Client: The target is a plasmid stabilization protein from Asticcacaulis.

Target sequence: MMVFITRQALADLEDIADFIAQDSPVQAVRFALELKGFCLGLGDRPRGYAQIEGLGEFRRAPYGNYSVFYRLAGADLRISRILHSARLVNADILTD

Starting nanobody sequence: EVQLVESGGGLVQAGGSLRLSCVASGIEDRSPITAWYRQPPGNERDWVATILRRNTAYADSVKGRFTVSRDNAKNTLYLQMNSLEPEDTATYYCWDFLEDIWGQGTLVTVSS

Here is the predicted structure of the unmutated complex.
């Protein structure tokens, strides 16, 4: 399945990188690339993670301390947000 | 279309300095995460330096000699290279994390 990372999700990656870079700029870039690669890899098993109850078609894939929120849109997998796993999530925060 | 164009390469003697530029076009604002890589003759691309919004990172081989900076008004990324060594001879590329695109490269040759 083709994976599209939205601009909001890319901005989330930038925020994550800046947060980690306060301690280690080298590890920040490494982690951001690994997390982006994880997102792109979701296309291999699009239904590997269950739909989130109460949040429509959105699914959540965990990666370390972060959650990747995505939905299936026709032939495409769209990464909507990448947020810290402790964050409370509703439909408004996940909209494109 | 988004394009990255490197410039500023050339021939320089060991101990010299060069400043490379990477101009982005087709983007309203340059990504906060951008990087410099280099490819020595006959070798693979090696990471050189990365700039984030608030932080920078450098490969151990260039720390203290190279400085990355950004001019947002000109949508341009810079690499200031000081105390150049023959081992710094390579084609230098800029890379944009968000668009996942590369420039065409600019050749730097450091003679002994």
């Amino acid at each position: 399945m083709m994976v599209f990372i939205t601009r909001q999700a890319l901005a989330d990656l930038e925020d994550i990188a800046d947060f980690i870079a306060q301690d280690s700029p080298v590890q920040a870039v490494r982690f951001a690339l690994e997390l982006k690669g994880f997102c792109l890899g979701l296309g291999d098993r699009p239904r590997g993670y269950a739909q989130i109850e109460g949040l429509g078609e959105f699914r959540r894939a965990p990666y370390g301390n972060y959650s990747v929120f995505y939905r299936l849109a026709g032939a495409d997998l769209r990464i909507s947000r990448i947020l810290h796993s402790a964050r409370l999530v509703n439909a408004d925060i996940l909209t494109d | 279309e988004v394009q990255l164009v490197e410039s500023g390469g050339g021939l320089v003697q060991a101990g010299g300095s060069l400043r490379l530029s990477c101009v982005a076009s087709g983007i309203e604002d340059r990504s906060p995460i951008t990087a410099w890589y280099r490819q020595p003759p006959g070798n693979e691309r090696d990471w050189v330096a990365t700039i984030l919004r608030r932080n920078t990172a450098y490969a151990d081989s260039v720390k203290g000699r190279f400085t990355v900076s950004r001019d947002n008004a000109k949508n341009t990324l810079y690499l200031q290279m000081n105390s150049l060594e023959p081992e710094d001879t390579a084609t230098y590329y800029c890379w944009d994390f968000l668009e996942d695109i590369w420039g065409q490269g600019t050749l730097v040759t450091v003679s002994s």

Consultant: Every structure and every effect on binding described here comes from computation rather than experiment.

Client: Numbering sequentially along each chain, is the nanobody's R53N variant an upgrade or a downgrade for binding?

Consultant: A predicted downgrade. R53, in CDR2, forms salt bridges with an acidic cluster on the target: E14, D15 and D18. With asparagine, the complex cannot be modelled reliably. A short, neutral side chain probably lacks the reach and charge this patch calls for. The starting design remains the current lead.

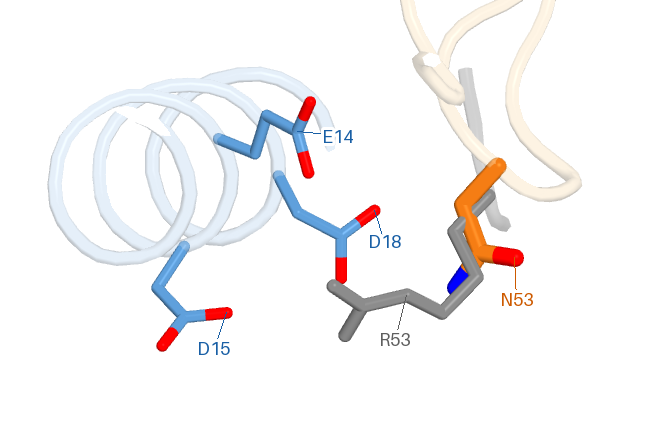
R53N beside target E14, D15 and D18, with the old side chain gray, the new one orange and target residues blue. These views use one predicted model apiece and draw its polar contacts as dashes; the discussion ignores those that don't recur across predictions.

Client: Is F97D favourable or unfavourable for binding?

Consultant: Unfavourable, by prediction. F97, in CDR3, nestles against the target's L13, A32, L33 and K36, and makes a backbone hydrogen bond with K36. The aspartate variant's placement is uncertain, but a small, charged group is presumably a poor replacement for a ring on this largely hydrophobic surface.

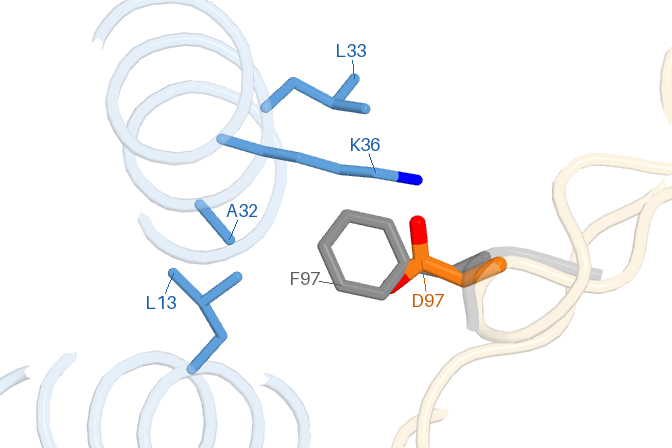
F97D laid onto the earlier design's pose, with target L13, A32, L33 and K36.

Client: How does the R53K substitution alter the interaction with the target?

Consultant: It leaves the predicted interaction essentially unaltered. Lysine keeps the salt bridge to target D15 and gives up those to E14 and D18, though it rests against D18 and makes a backbone hydrogen bond there. A long, positive side chain seems sufficient. With no gain, the current lead keeps arginine.

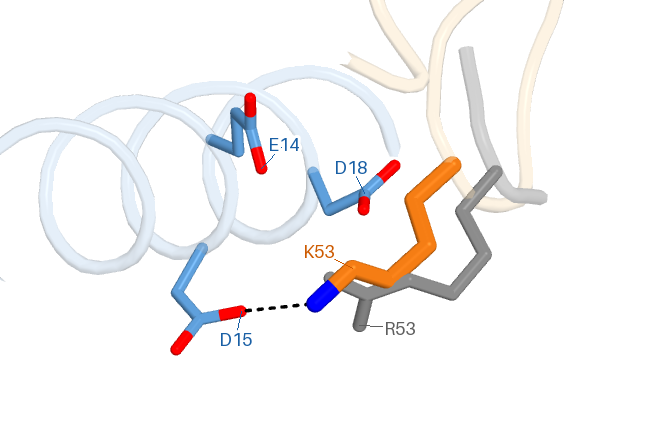
R53K with target E14, D15 and D18.

Client: Is F97R with D100T an upgrade over the current lead?

Consultant: No, it's a large predicted downgrade. Both positions are in CDR3, where D100 only grazes target K36, and the variant has no dependable binding geometry. I suspect the exchange of F97's hydrophobic ring for a charge, although the two effects cannot be separated.

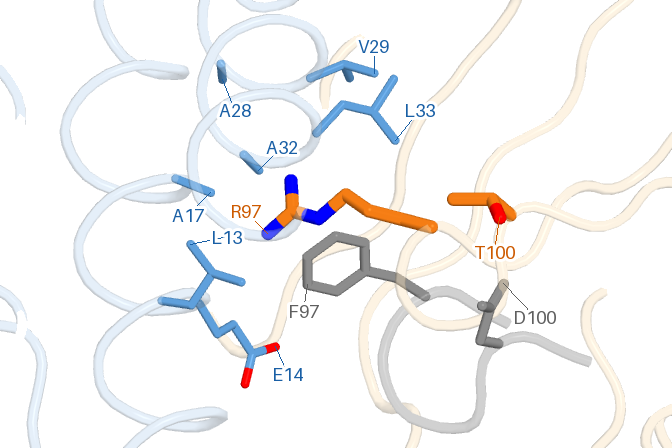
F97R and D100T with target L13, E14, A17, A28, V29, A32 and L33.

Client: F97W: good idea or bad idea for binding?

Consultant: Neither, really. Predicted binding holds steady. Tryptophan meets the same target residues, L13, A32, L33 and K36, and preserves the backbone hydrogen bond. The site appears to accept a larger aromatic ring without rewarding it, so F97 stays.

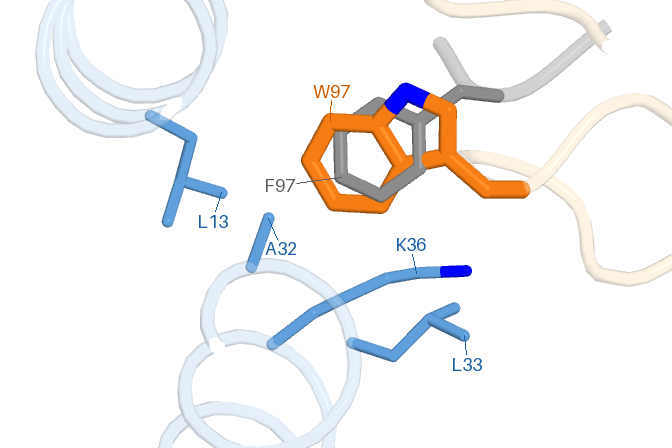
F97W with target L13, A32, L33 and K36.

Client: Is the variant with P32K and R53Y an upgrade or a downgrade?

Consultant: A downgrade in the modelling. P32, in CDR1, lies against target E14, one of R53's salt-bridge partners. The variant cannot be positioned with confidence. Tyrosine removes the positive charge at 53, a plausible cause, but the lysine at 32 may contribute too.

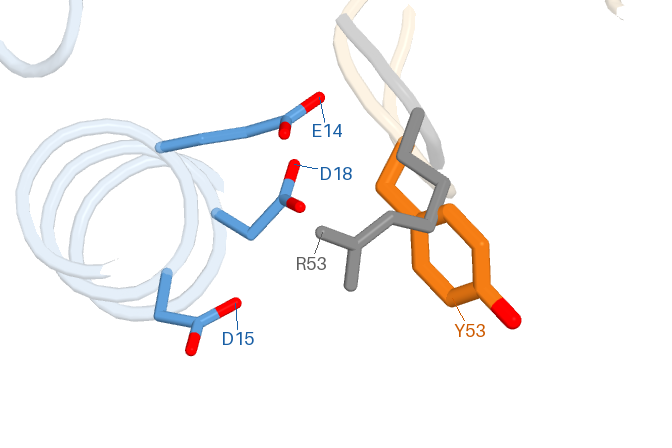
R53Y with target E14, D15 and D18.

Client: Is L52N favourable or unfavourable?

Consultant: Strongly unfavourable for predicted binding. L52, in CDR2, covers target A17, and with asparagine no trustworthy arrangement emerges. Alanine's methyl group offers a polar amide nothing to hydrogen-bond with, so this small hydrophobic contact may matter more than its size suggests.

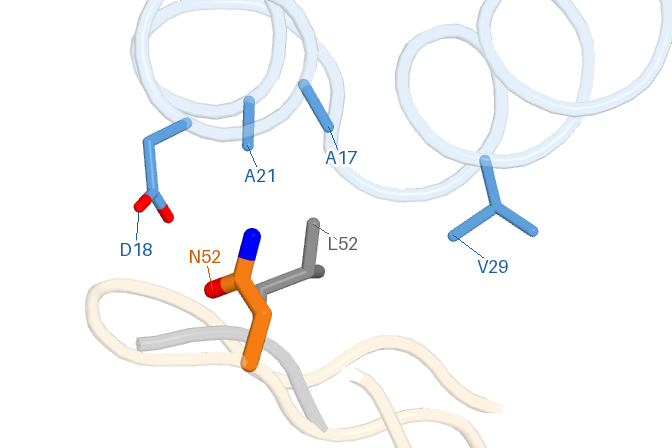
L52N laid onto the earlier design's pose, with target A17, D18, A21 and V29.

Client: What does N55F do to the interaction?

Consultant: The computed interaction is enhanced. N55, in CDR2, touches target A21, while phenylalanine spreads across both A21 and Q22. The binder's R53 also settles against target E14. A broad, nonpolar ring probably covers this stretch of helix better than a small amide. This design becomes the current lead.

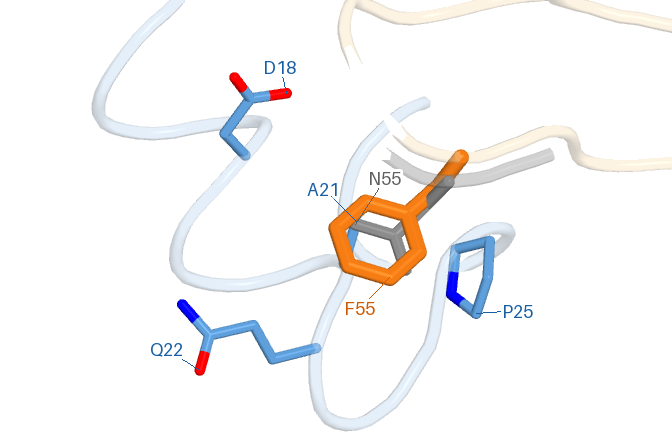
N55F with target D18, A21, Q22 and P25.

Client: Is F55R an upgrade over the current lead?

Consultant: No, it's predicted to be a downgrade. Arginine still contacts target A21 and Q22 and even adds a hydrogen bond to the backbone of A21, while R53 loses its packing against E14. The new bond apparently does not make up for replacing a nonpolar ring with a charged group.

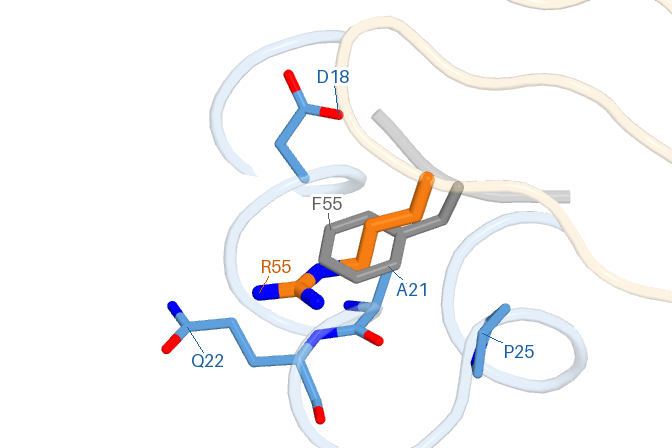
F55R with target D18, A21, Q22 and P25.

Client: And F55H, good idea or bad?

Consultant: Bad idea; modelled binding drops. Histidine keeps the contact with target A21 but loses Q22. Its smaller, more polar ring seems to cover less of the helix in this design, and F55 is retained.

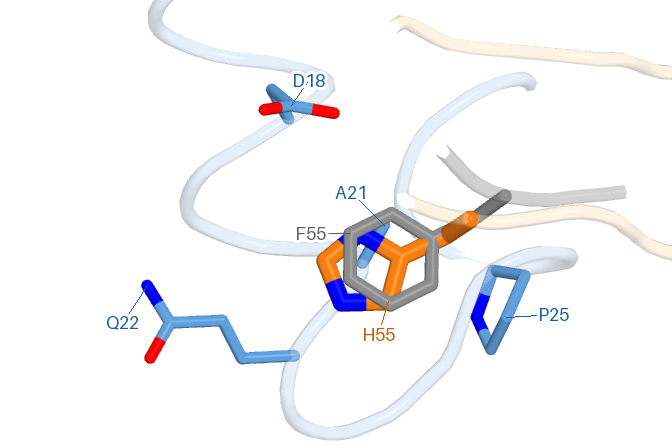
F55H with target D18, A21, Q22 and P25.

Client: Does L52K with R53Y make an upgrade or a downgrade?

Consultant: A severe downgrade, according to the prediction. The pair removes the leucine over target A17 and the arginine that engages E14, D15 and D18, leaving the binding mode unresolved. Either loss could be responsible, and moving the positive charge one position along does not appear to compensate.

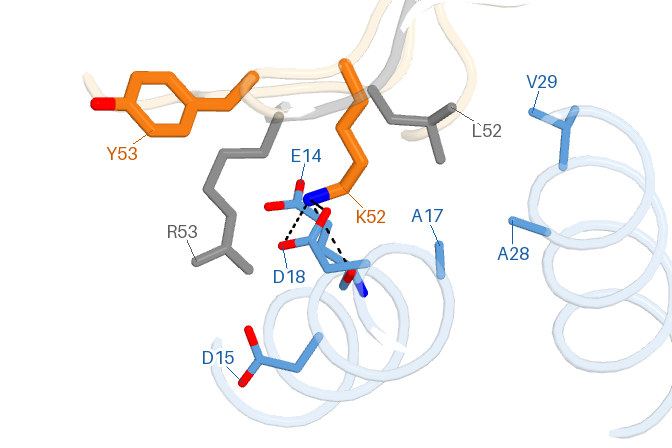
L52K and R53Y with target E14, D15, A17, D18, A28 and V29.

Client: Is D29F together with L98R favourable or unfavourable?

Consultant: Favourable, as computed. In CDR3, R98 keeps leucine's contact with target L10 and the backbone hydrogen bond to K36, and adds packing and a salt bridge with E14, despite coming close to the positive R7. F97 also reaches E14, while R53 lets go of it. In CDR1, D29 only brushes target R7, and F29 has no persistent partner.

The contacts point to R98, whose long chain can lie along a hydrophobic residue and end at an acid, but neither substitution is examined alone. Both enter the current lead.

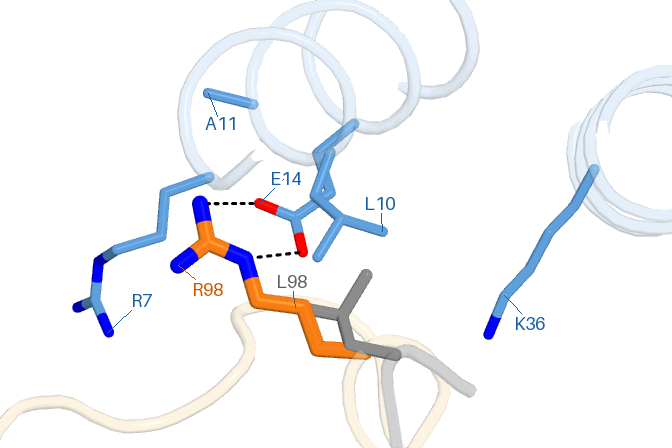
L98R with target R7, L10, A11, E14 and K36.

Client: How do R54S and F55H together alter the interaction?

Consultant: They leave it about the same in the prediction. At 54, in CDR2, serine loses arginine's packing and salt bridge with target D18 but keeps the backbone hydrogen bond. H55 matches the contacts that F55 now makes with target A21, Q22 and P25.

Histidine was a setback on its own earlier, so its effect may depend on the surrounding residues, and the arginine at 54 looks dispensable in this combination. The current lead keeps R54 and F55.

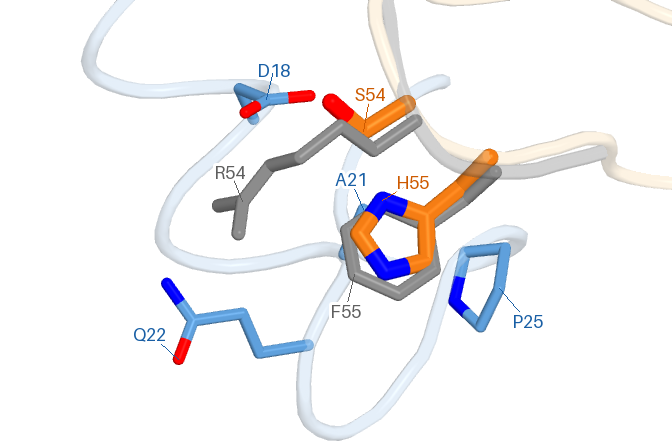
F55H and R54S with target D18, A21, Q22 and P25.

Client: Is S31D with W95R an upgrade over the current lead?

Consultant: No, the prediction is a steep downgrade. Position 31, in CDR1, only skims target E14 with either side chain. W95, in CDR3, leans on target L33, which arginine scarcely reaches. Other contacts go too: P32 and F97 part from target E14, and L52 from A17. Losing the tryptophan's hydrophobic support could unsettle the interface, though an aspartate near E14 might also be repelled.

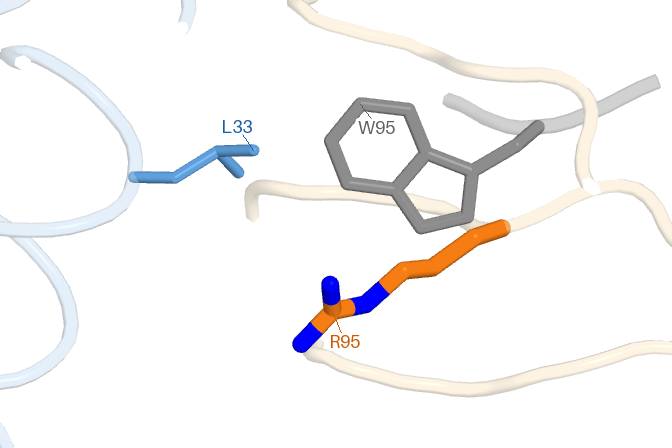
W95R with target L33.

Client: F29L plus R53K: good idea or bad idea?

Consultant: Neither; expected affinity hardly moves. Position 29 has no lasting contact with the target as either phenylalanine or leucine. K53 keeps the salt bridge to target D15 and adds contact with D18, which again suggests that either long, basic residue serves. Neither substitution is carried forward.

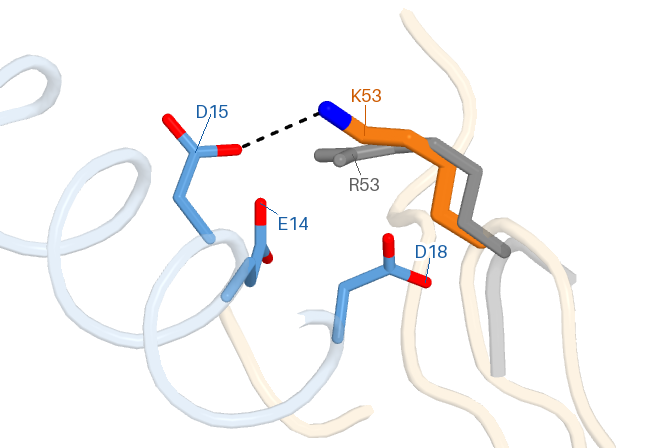
R53K with target E14, D15 and D18.

Client: Is the F97L variant an upgrade or a downgrade?

Consultant: A large downgrade in computed binding. Leucine keeps the packing and backbone hydrogen bond with target K36 but loses L13, E14, A32 and L33, and R98 no longer lies against E14. Hydrophobicity alone seems insufficient here. It probably takes a broad, flat ring to span these residues.

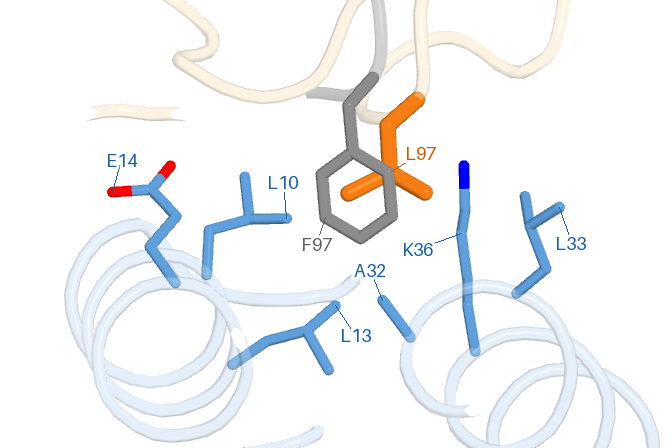
F97L with target L10, L13, E14, A32, L33 and K36.

Client: Is F97V favourable or unfavourable?

Consultant: It is predicted to be very unfavourable. The model finds no convincing placement for this variant, so its contacts are unknown. Valine is shorter still than leucine and presumably cannot stretch from target L13 across to L33 and K36. The current lead keeps F97.

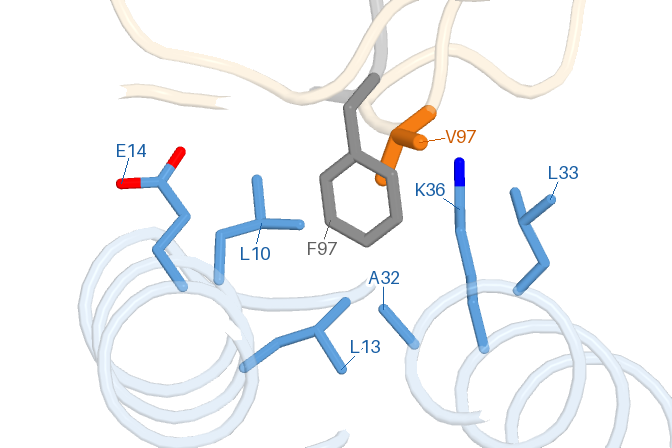
F97V with target L10, L13, E14, A32, L33 and K36.

Client: How does the binder's P32A substitution alter the interaction?

Consultant: The predicted interaction is enhanced. Proline sits against target E14, whereas alanine hardly touches it, and F97 also loses its contact with E14. These contacts do not explain the gain. Removing proline might let CDR1 relax, but that is conjecture. This design becomes the current lead.

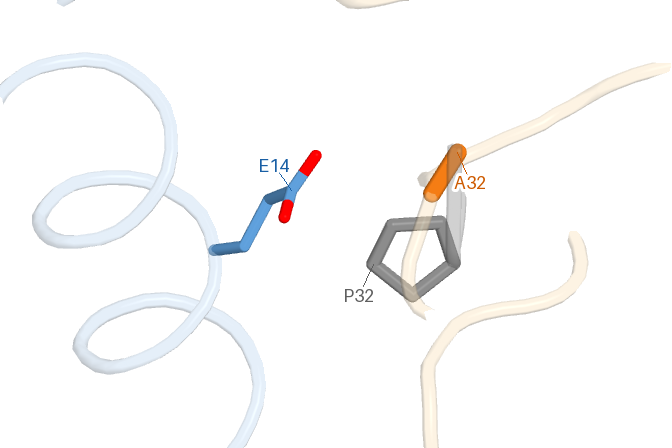
P32A with target E14.

Client: Which design comes out best overall?

Consultant: That one, which carries D29F, P32A, N55F and L98R. Its predicted binding is far better than the starting design's, and its interface is modelled with confidence.

Final sequence: EVQLVESGGGLVQAGGSLRLSCVASGIEFRSAITAWYRQPPGNERDWVATILRRFTAYADSVKGRFTVSRDNAKNTLYLQMNSLEPEDTATYYCWDFREDIWGQGTLVTVSS

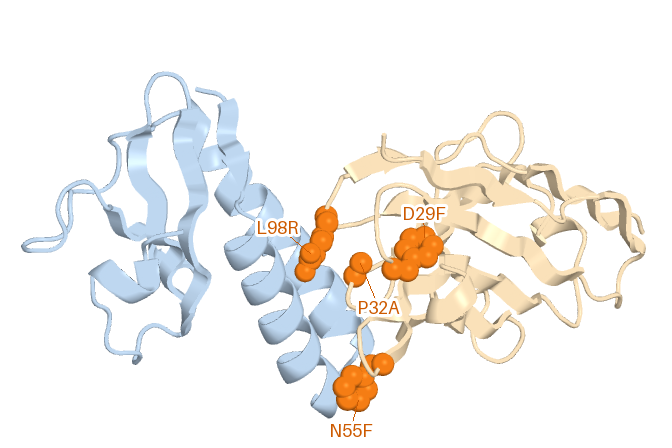
The whole final complex, with the target pale blue, the binder pale orange and side chains that differ from the start as orange spheres.

Client: So what does this target want from a binder?

Consultant: The predictions favour hydrophobic cover for its helical surface and positive charge for its acidic cluster. They call for a large aromatic, phenylalanine or tryptophan, at binder position 97, against target L13, A32, L33 and K36. They also favour leucine at 52 over target A17, and phenylalanine at 55 over A21 and Q22, although histidine is tolerated there in a design that also has S54. Keeping W95 against target L33 looks prudent, on the evidence of a paired substitution.

For the acids, they favour arginine or lysine at 53, reaching target D15 and D18. Arginine at 98 suits target L10 and E14, though its benefit is seen only alongside D29F. Alanine is preferred to proline at binder position 32, for reasons that remain unclear.

The binder's R54 also engages target D18, while I33 meets E14, T50 and framework W47 meet V29, and A57 meets P25 and V26. Of these, only R54 is varied, and it seems less critical than R53.

The predictions argue against charged or smaller aliphatic residues at 97, polar or charged ones at 52, arginine at 55 and probably at 95, and any loss of the positive charge at 53.